Fitting a minibinder to the helical face of an S23 ribosomal protein

How do you hold on to a surface where greasy side chains lie among charged and polar ones? A binder has to cover the hydrophobic patches, yet any polar group it buries gives up water and needs a new partner. That is the problem posed by our target, an S23 ribosomal protein from the Bacteroidota/Chlorobiota group, and we approach it with a 71-residue, three-helix minibinder. All structures and binding outcomes here come from computation, not measurement.

Here is the target: MDKSKSFKDLIMWQKSHQYVLKVYRNTEKFPSHEQFNLTSQFRRAATSISLNIVEGYRRISKVEKLRFFNMAQTSLDETHYCIILSKDLNYISENQYCELIEAMENANKAINSYCYKLVQDIKNEKNKNKKNNDNEVSDIE

And here is the starting binder: MSLFERFFRALRNSGLSEIYRKYMKYNDEQIKELEEVLEDDDDDDEDEEIIAEILRQLRARRAFYEAILAQ

Co-folded model of the target and the binder:
């Protein structure tokens, strides 16, 4: 039986999940004194990207969805800082840096694209309701 | 040289400024679109509060990008 809809069908989740996996892989060799510092902070921020996408997916309200996807972008920005710091501290190589940046960009682009479409849907729904105040309502659902 | 100065200089020299300019542009477009939603809406008090929260987050993020780009 084929499940027609899951958060796993979202491109933004797929790209974010791939990014999270790369964060975990590229932090495995960080010094042990970072275990509860940079390593923990980086992984938590990365995981929060995907978790906020899952939470937004579960919401019915498009405005509530947008709030969670925006929180995912904020978490992604935190991971960007962690990448730069990790390279500046020489914990990752140039190749690892480029890999992480590429995955982050792919995730960010997917989230931004979804948010842009979601905002357009919100605007169109509100404009249609404004015009239909005198007539029968036909909503985008 | 301070750690922050080294960080921001590395950002400028590596071409990361182009990434943050792109992010700020997308951020500004979303701010504009949501401000238009609030301007045209006269009855959605619960949505209005949530959109205001989103705008606060977007403006804080914009301030972060702007600070980076000002370096």
């Amino acid at each position: 039986m084929d499940k027609s809809k899951s958060f796993k069908d979202l491109i933004m989740w797929q790209k974010s999940h791939q990014y999270v996996l790369k964060v975990y892989r590229n932090t495995e060799k960080f010094p042990s004194h970072e275990q509860f510092n940079l390593t923990s902070q980086f992984r938590r921020a990365a995981t929060s990207i995907s978790l906020n996408i899952v939470e937004g997916y579960r919401r019915i309200s498009k405005v509530e969805k947008l709030r969670f996807f925006n929180m995912a972008q904020t978490s992604l920005d935190e991971t960007h800082y962690c990448i730069i710091l990790s390279k500046d501290l020489n914990y990752i190589s140039e190749n690892q840096y480029c890999e992480l940046i590429e995955a982050m960009e792919n995730a960010n682009k997917a989230i931004n694209s979804y948010c842009y479409k979601l905002v357009q849907d919100i605007k169109n729904e509100k404009n249609k309701n404004k015009k239909n105040n005198d007539n029968e309502v036909s909503d985008i659902e | 040289m301070s750690l922050f100065e080294r960080f921001f200089r590395a950002l400028r020299n590596s071409g990361l400024s182009e990434i943050y300019r792109k992010y700020m542009k997308y951020n500004d477009e979303q701010i504009k679109e949501l401000e238009e939603v609030l301007e045209d809406d006269d009855d959605d008090d619960e949505d209005e509060e949530i959109i205001a929260e989103i705008l606060r987050q977007l403006r804080a993020r914009r301030a972060f990008y702007e600070a980076i780009l000002a370096q």

Each round changes the baseline, meaning the best binder so far. The changed residues always belong to the binder.

Round 1. In terms of predicted binding, Gln30→His makes the binder inferior to the baseline, so we leave it behind. Gln30, in the second helix, only grazes the target's Leu66, Gln73, Cys115 and Val119. Histidine loses the touch on Gln73, and binder Tyr65 stops packing against target Asp77. These small losses give no clear explanation.

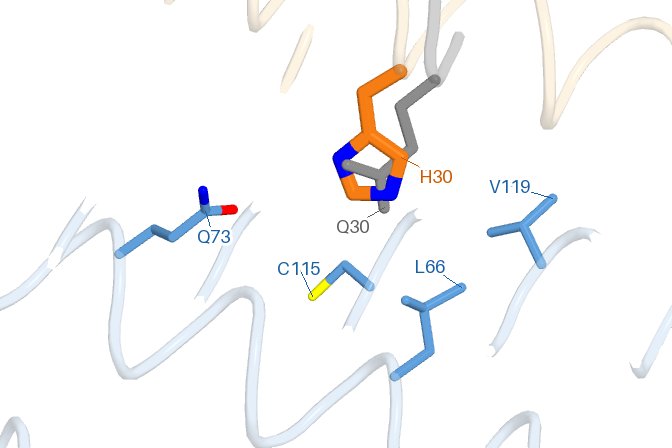
Gln30→His near target Leu66, Gln73, Cys115 and Val119, with the old side chain gray, the new one orange and the target's residues blue. In every panel, a dashed line is a polar contact in that particular model; the text goes by what most predictions agree on, which may be fewer bonds.

Round 2. In the presence of Leu16→His, modelled binding appears enhanced, and this becomes the baseline. The leucine, also in the second helix, rests on target Ile84. Histidine keeps that contact while packing against and hydrogen-bonding to target His80 and Tyr97. A polar ring plausibly suits a spot with both greasy and polar neighbors.

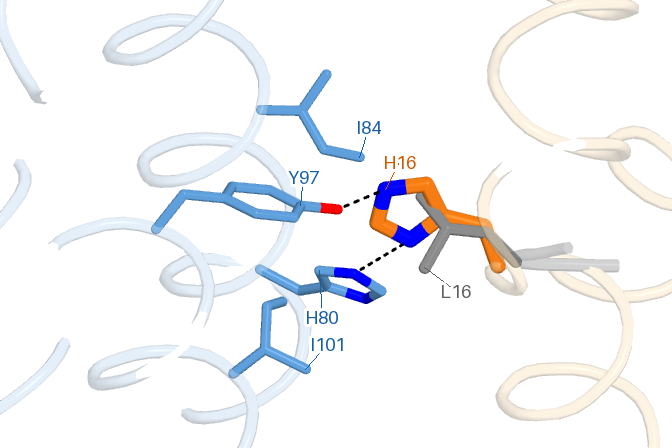
Leu16→His beside target His80, Ile84, Tyr97 and Ile101.

Round 3. After Tyr20→Leu, Glu33→Ile, Val37→Asp and Ile50→Met, the predicted affinity is much lower, and the baseline stands. Leu20 cannot make tyrosine's hydrogen bond to target His80, and Ile33 gives up the salt bridge to target Lys123. Asp37 pairs with target Lys126, but binder Asp47 loses its own bridge to that lysine. Met50 keeps isoleucine's contacts. We cannot assign the loss to any single change.

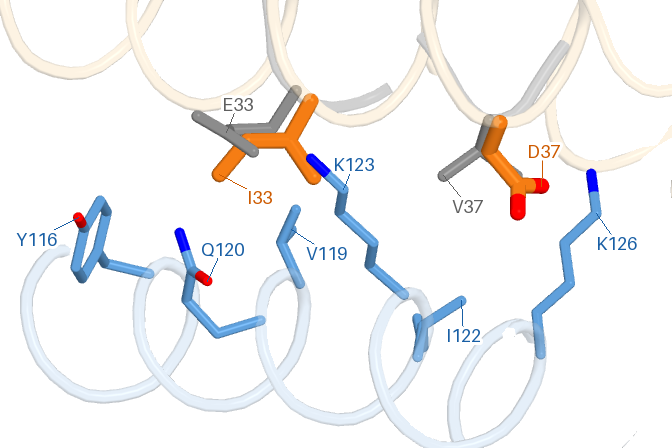
Glu33→Ile and Val37→Asp near target Val119, Lys123 and Lys126.

Round 4. The His16→Phe variant seems, in the model, to bind less strongly than the baseline, so histidine stays. Phenylalanine packs on target Tyr97 and Ile101, but it leaves His80 and Ile84 and cannot make histidine's hydrogen bonds. Taken with leucine, this suggests that hydrophobic bulk alone is not what serves this position best.

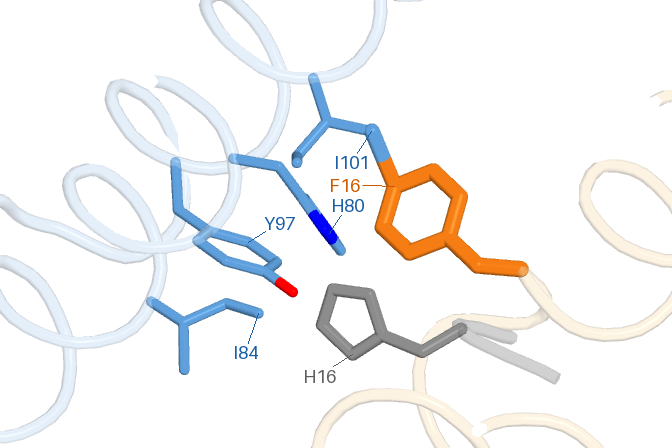
His16→Phe among target His80, Ile84, Tyr97 and Ile101.

Round 5. Together, Tyr20→Arg, Glu33→Gln, Ile51→Gln and Tyr65→Met presumably leave the binder far inferior in predicted binding, and we keep none. The original residues engage target His80, Lys123, Val63 and Asp77 respectively, spanning much of the interface. The model cannot place the variant reliably, so we have no new contacts to interpret.

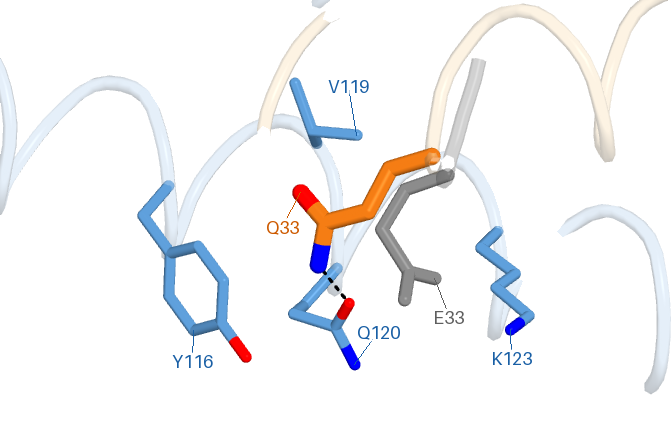
Glu33→Gln with target Tyr116, Val119, Gln120 and Lys123.

Round 6. With Arg61→Met, computed binding appears diminished, and arginine stays. From the third helix, Arg61 hydrogen-bonds to target Asn70 and Gln73 and packs on Gln73 and Thr74. Methionine merely lies against target Asp77. This polar stretch probably wants hydrogen-bond donors, which methionine lacks.

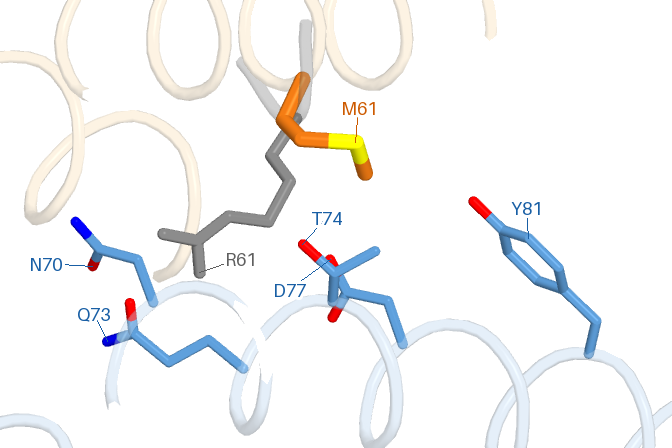
Arg61→Met near target Asn70, Gln73, Thr74 and Asp77.

Round 7. After Tyr23→Lys, the predicted affinity is higher, and we carry the change forward. Tyrosine, in the second helix, packs on target Met104 and Asn108. Lysine instead forms a salt bridge with target Asp77 and a hydrogen bond to His80. Binder Tyr26 also gains a hydrogen bond to target Gln73, while binder Lys22 loses its bridge to target Glu105. Bringing a positive charge to Asp77 is the likely benefit.

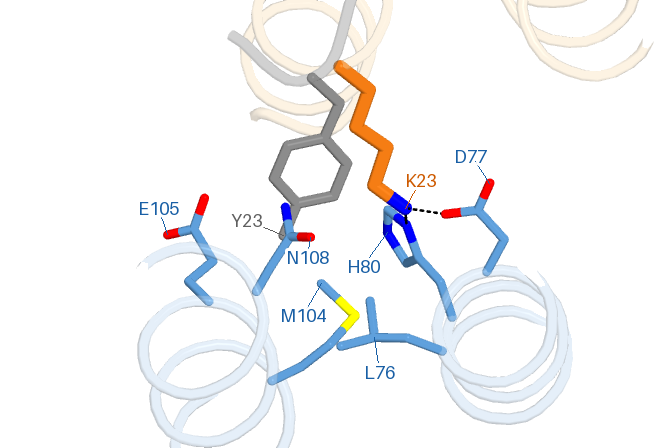
Tyr23→Lys with target Asp77, His80, Met104 and Asn108.

Round 8. It seems that the variant with Ser14→Asn, Glu33→Lys, Glu53→Leu and Gln57→His binds far less strongly in the model, so we set it aside. Asn14 loses serine's hydrogen bond to target Tyr97, and Leu53, like the glutamate, hardly reaches the target. Lys33 reverses the charge that paired with target Lys123 and settles against Tyr116. His57 adds contacts around target Asp77, evidently too little to rescue the set.

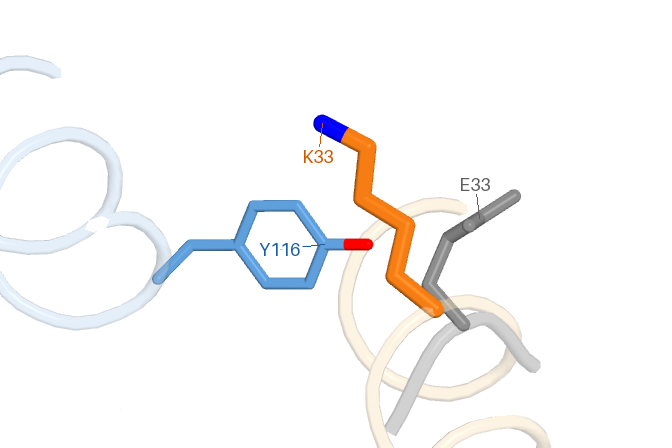
Glu33→Lys near target Tyr116, with the old binder laid onto the new pose.

Round 9. As for predicted binding, Gln30→Asn makes the binder far inferior, and glutamine stays. The shorter amide brushes only target Val119, where glutamine also skims Leu66, Cys115 and Tyr116. Elsewhere, binder His16 and Tyr26 lose hydrogen bonds to target His80 and Gln73. Glutamine's reach and flexibility may matter, but its light contacts do not explain so large a drop.

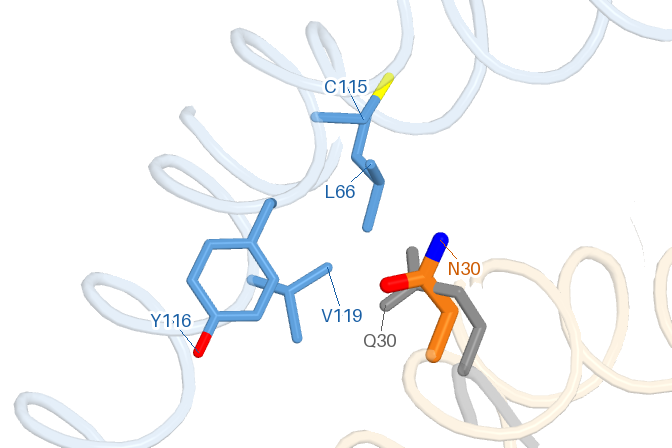
Gln30→Asn near target Leu66, Cys115, Tyr116 and Val119.

Round 10. In the presence of Phe7→Val, His16→Phe, Leu34→Val and Ile54→Val, modelled binding appears greatly diminished, and the baseline holds. Val7 shifts from target Ile84 to Tyr81, Val34 scarcely reaches the Leu66 and Val119 that leucine covered, and Val54 loses target Asn70. Phe16 again forfeits histidine's hydrogen bonds. Smaller side chains may loosen the fit, though only the change at 16 has been tested alone.

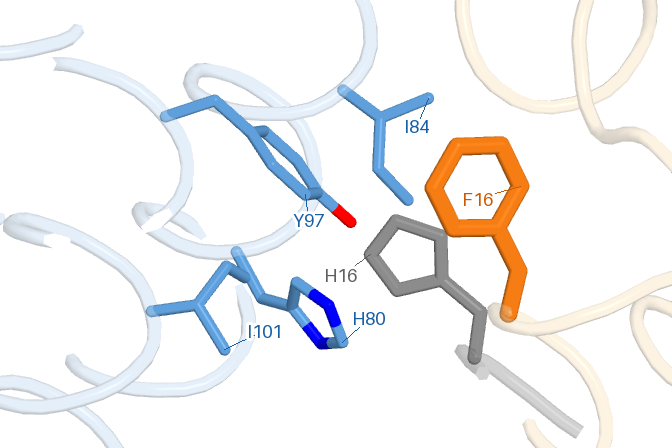
His16→Phe with target His80, Ile84, Tyr97 and Ile101.

Round 11. After Tyr20→Met, Glu33→Tyr, Val37→Glu and Ile50→Trp, the computed affinity is much lower, and all are dropped. The set removes a ring from beside target His80 and the acid at 33 from Lys123. It also puts a charge where valine packs on target Ile122, Lys123 and Lys126, and a large ring against Val63 and Arg67. No trustworthy docked structure emerges, so the cause stays open.

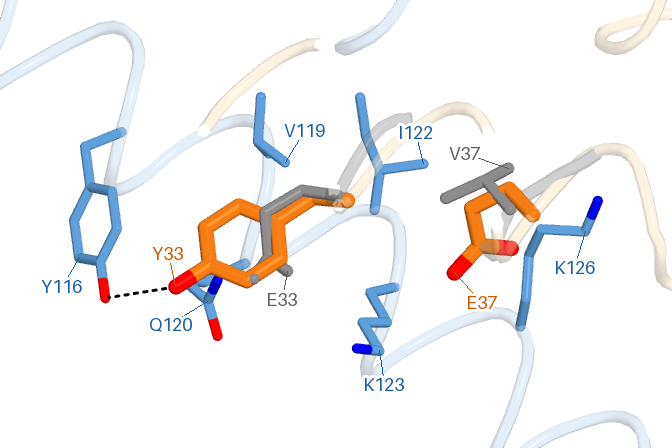
Glu33→Tyr and Val37→Glu near target Val119, Ile122, Lys123 and Lys126.

Round 12. The variant with Phe7→Leu, Tyr26→Phe, Gln30→Val and Glu33→Tyr is expected to bind far less strongly than the baseline, which we retain. Leu7 moves onto target Tyr81 and Leu85, while Val30 only skims Val119. Phe26 lacks the hydroxyl that bonded to target Gln73, and Tyr33 trades target Lys123 and Gln120 for a hydrogen bond to Tyr116. The lost polar links may add up.

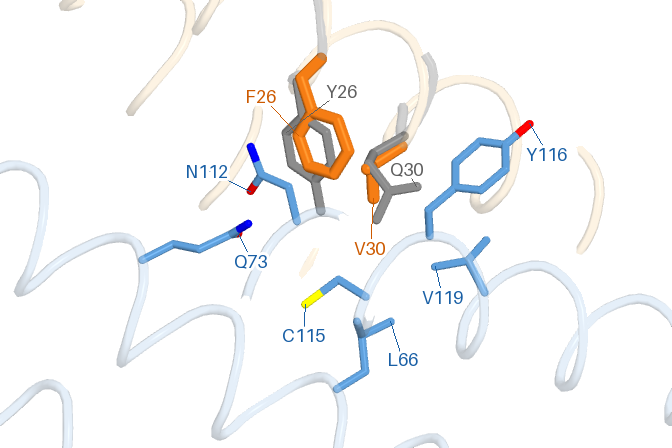
Tyr26→Phe and Gln30→Val near target Gln73, Asn112, Tyr116 and Val119.

Round 13. In terms of modelled binding, Tyr26→Asn makes the binder inferior, so tyrosine stays. Its ring packs on target Gln73 and Asn112 and its hydroxyl bonds to Gln73, whereas asparagine just brushes Asn112. Being polar is apparently not enough without the reach.

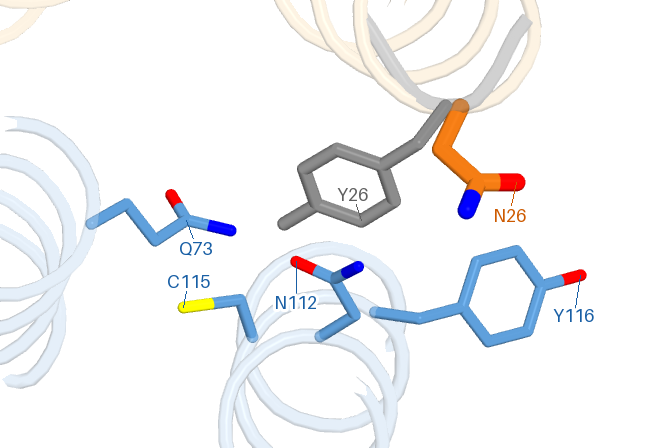
Tyr26→Asn near target Gln73 and Asn112.

Round 14. With Ile50→Gly, predicted binding appears sharply diminished, and we keep isoleucine. This third-helix residue packs on target Val63 and Arg67, while glycine retains only a faint touch on Val63. Distant hydrogen bonds to target His80 and Gln73 disappear too. Glycine removes packing surface and tends to weaken helices, and either effect could contribute.

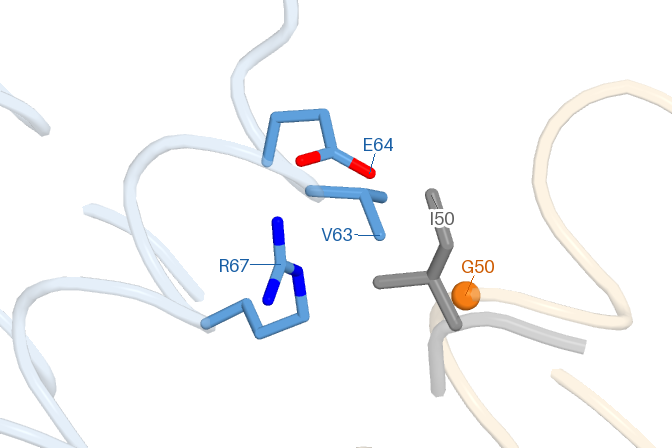
Ile50→Gly beside target Val63, Glu64 and Arg67.

Round 15. After Arg6→Gln, Glu33→Trp, Glu36→Arg and Asp44→Leu, the predicted affinity is much lower, and the baseline is unchanged. Both glutamates formed salt bridges with target Lys123. Now Trp33 only packs there, and Arg36 brings a like charge close. Gln6 loses a hydrogen bond to the backbone of target Asp88, and Leu44 makes no lasting contact. Electrostatics around Lys123 is a reasonable suspect, though not isolated here.

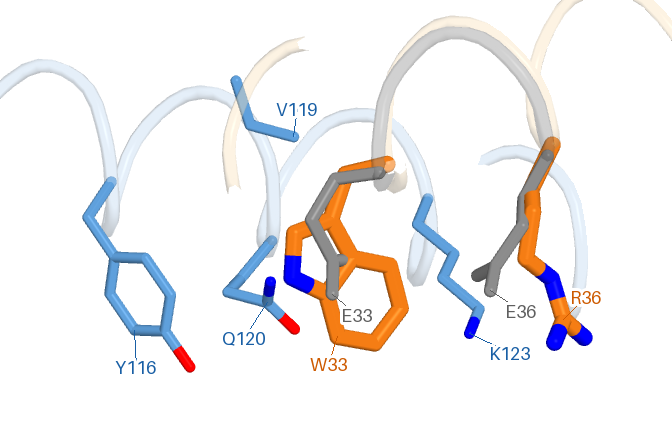
Glu33→Trp and Glu36→Arg near target Val119, Gln120 and Lys123.

Round 16. It seems that the Arg6→Lys variant binds about as strongly as the baseline in the model, and arginine is retained. Lysine, in the first helix, loses the hydrogen bond to the backbone of target Asp88 and finds no steady partner. That bond probably contributes little.

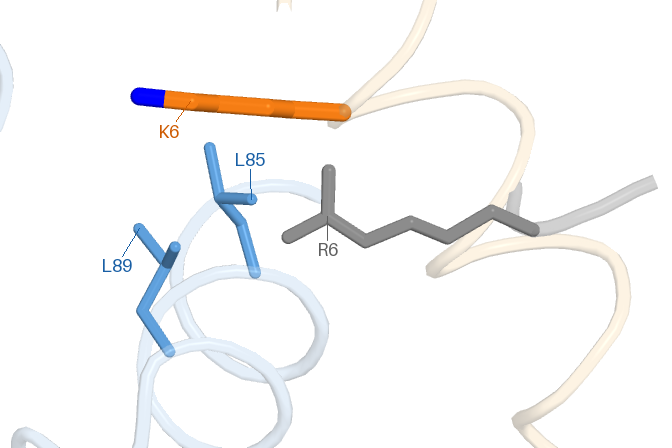
Arg6→Lys near target Leu85 and Leu89, with the old binder laid onto the new pose.

Round 17. For predicted binding, Phe7→Met, Leu34→Met, Asp40→Ile and Asp44→Glu make the binder superior, and together they become the baseline. Met7 leaves target Ile84 for Tyr81, Cys82 and Leu85, and binder Leu3 gains target Asn37, Leu38 and Gln41. In the loop, Ile40 exchanges a salt bridge to target Lys130 for packing on Lys123, Lys126 and Asn127. Met34 and Glu44 keep their predecessors' contacts. Broader packing may outweigh the hydrogen bonds that binder His16 now loses, but the credit belongs to the whole set.

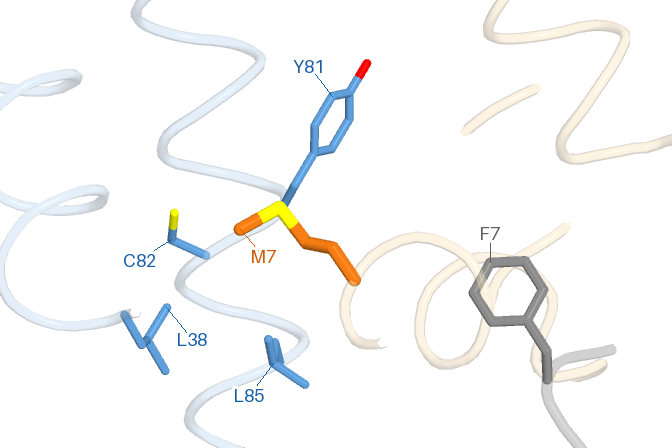
Phe7→Met among target Leu38, Tyr81, Cys82 and Leu85, with the old binder laid onto the new pose.

Round 18. In the presence of Glu33→Ile, computed binding appears diminished, so glutamate stays. It packs on target Val119 and forms a salt bridge with Lys123, while isoleucine loses the bridge and barely meets Val119. Made alone, this change supports the inference that position 33 benefits from an acid, as every set that replaced it also fared poorly.

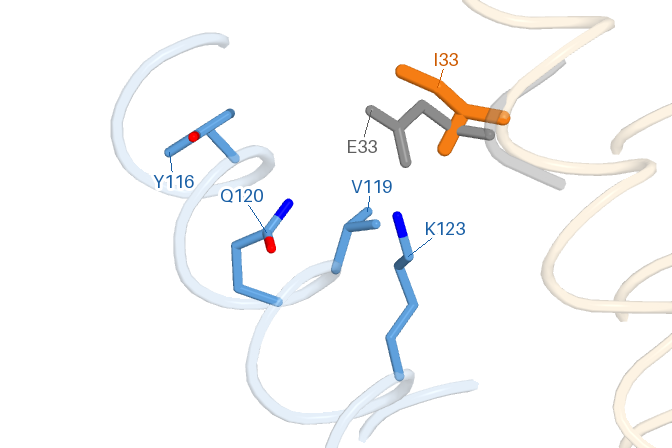
Glu33→Ile near target Tyr116, Val119, Gln120 and Lys123.

The best design overall is the one from round 17, carrying Phe7→Met, Leu16→His, Tyr23→Lys, Leu34→Met, Asp40→Ile and Asp44→Glu. It is predicted to bind far better than the starting binder, with a confidently modelled interface.

Its sequence is: MSLFERMFRALRNSGHSEIYRKKMKYNDEQIKEMEEVLEIDDDEDEDEEIIAEILRQLRARRAFYEAILAQ

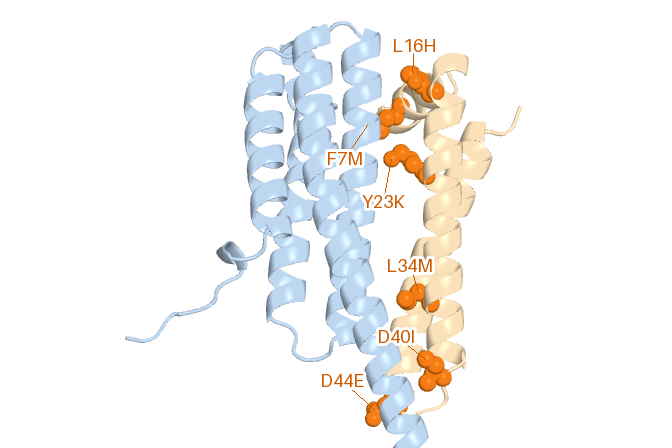
The whole final complex, with the target pale blue, the binder pale orange and the side chains that differ from the start as orange spheres.

So what does this target want? In the polar middle of the site, the predictions favor long side chains that donate hydrogen bonds: binder Lys23 for target Asp77 and His80, Arg61 for Asn70 and Thr74, and Tyr26 near Gln73 and Asn112. They prefer glutamine at binder position 30 and histidine at 16, although histidine's hydrogen bonds do not survive in the final model. Facing target Lys123, they favor an acid at binder position 33, accompanied there by Glu36.

Around these polar links, they favor substantial hydrophobic side chains, most clearly binder Ile50 on target Val63 and Arg67. Binder Met7 on target Tyr81 and Leu85, Met34 on Leu66 and Val119, and Ile40 along the target's lysines have support only as part of a set. What the predictions discourage is shortening the side chains at binder positions 26, 30 or 50, swapping the polar groups at 16, 33 or 61 for purely hydrophobic ones, and, more tentatively, bringing positive charge up to target Lys123.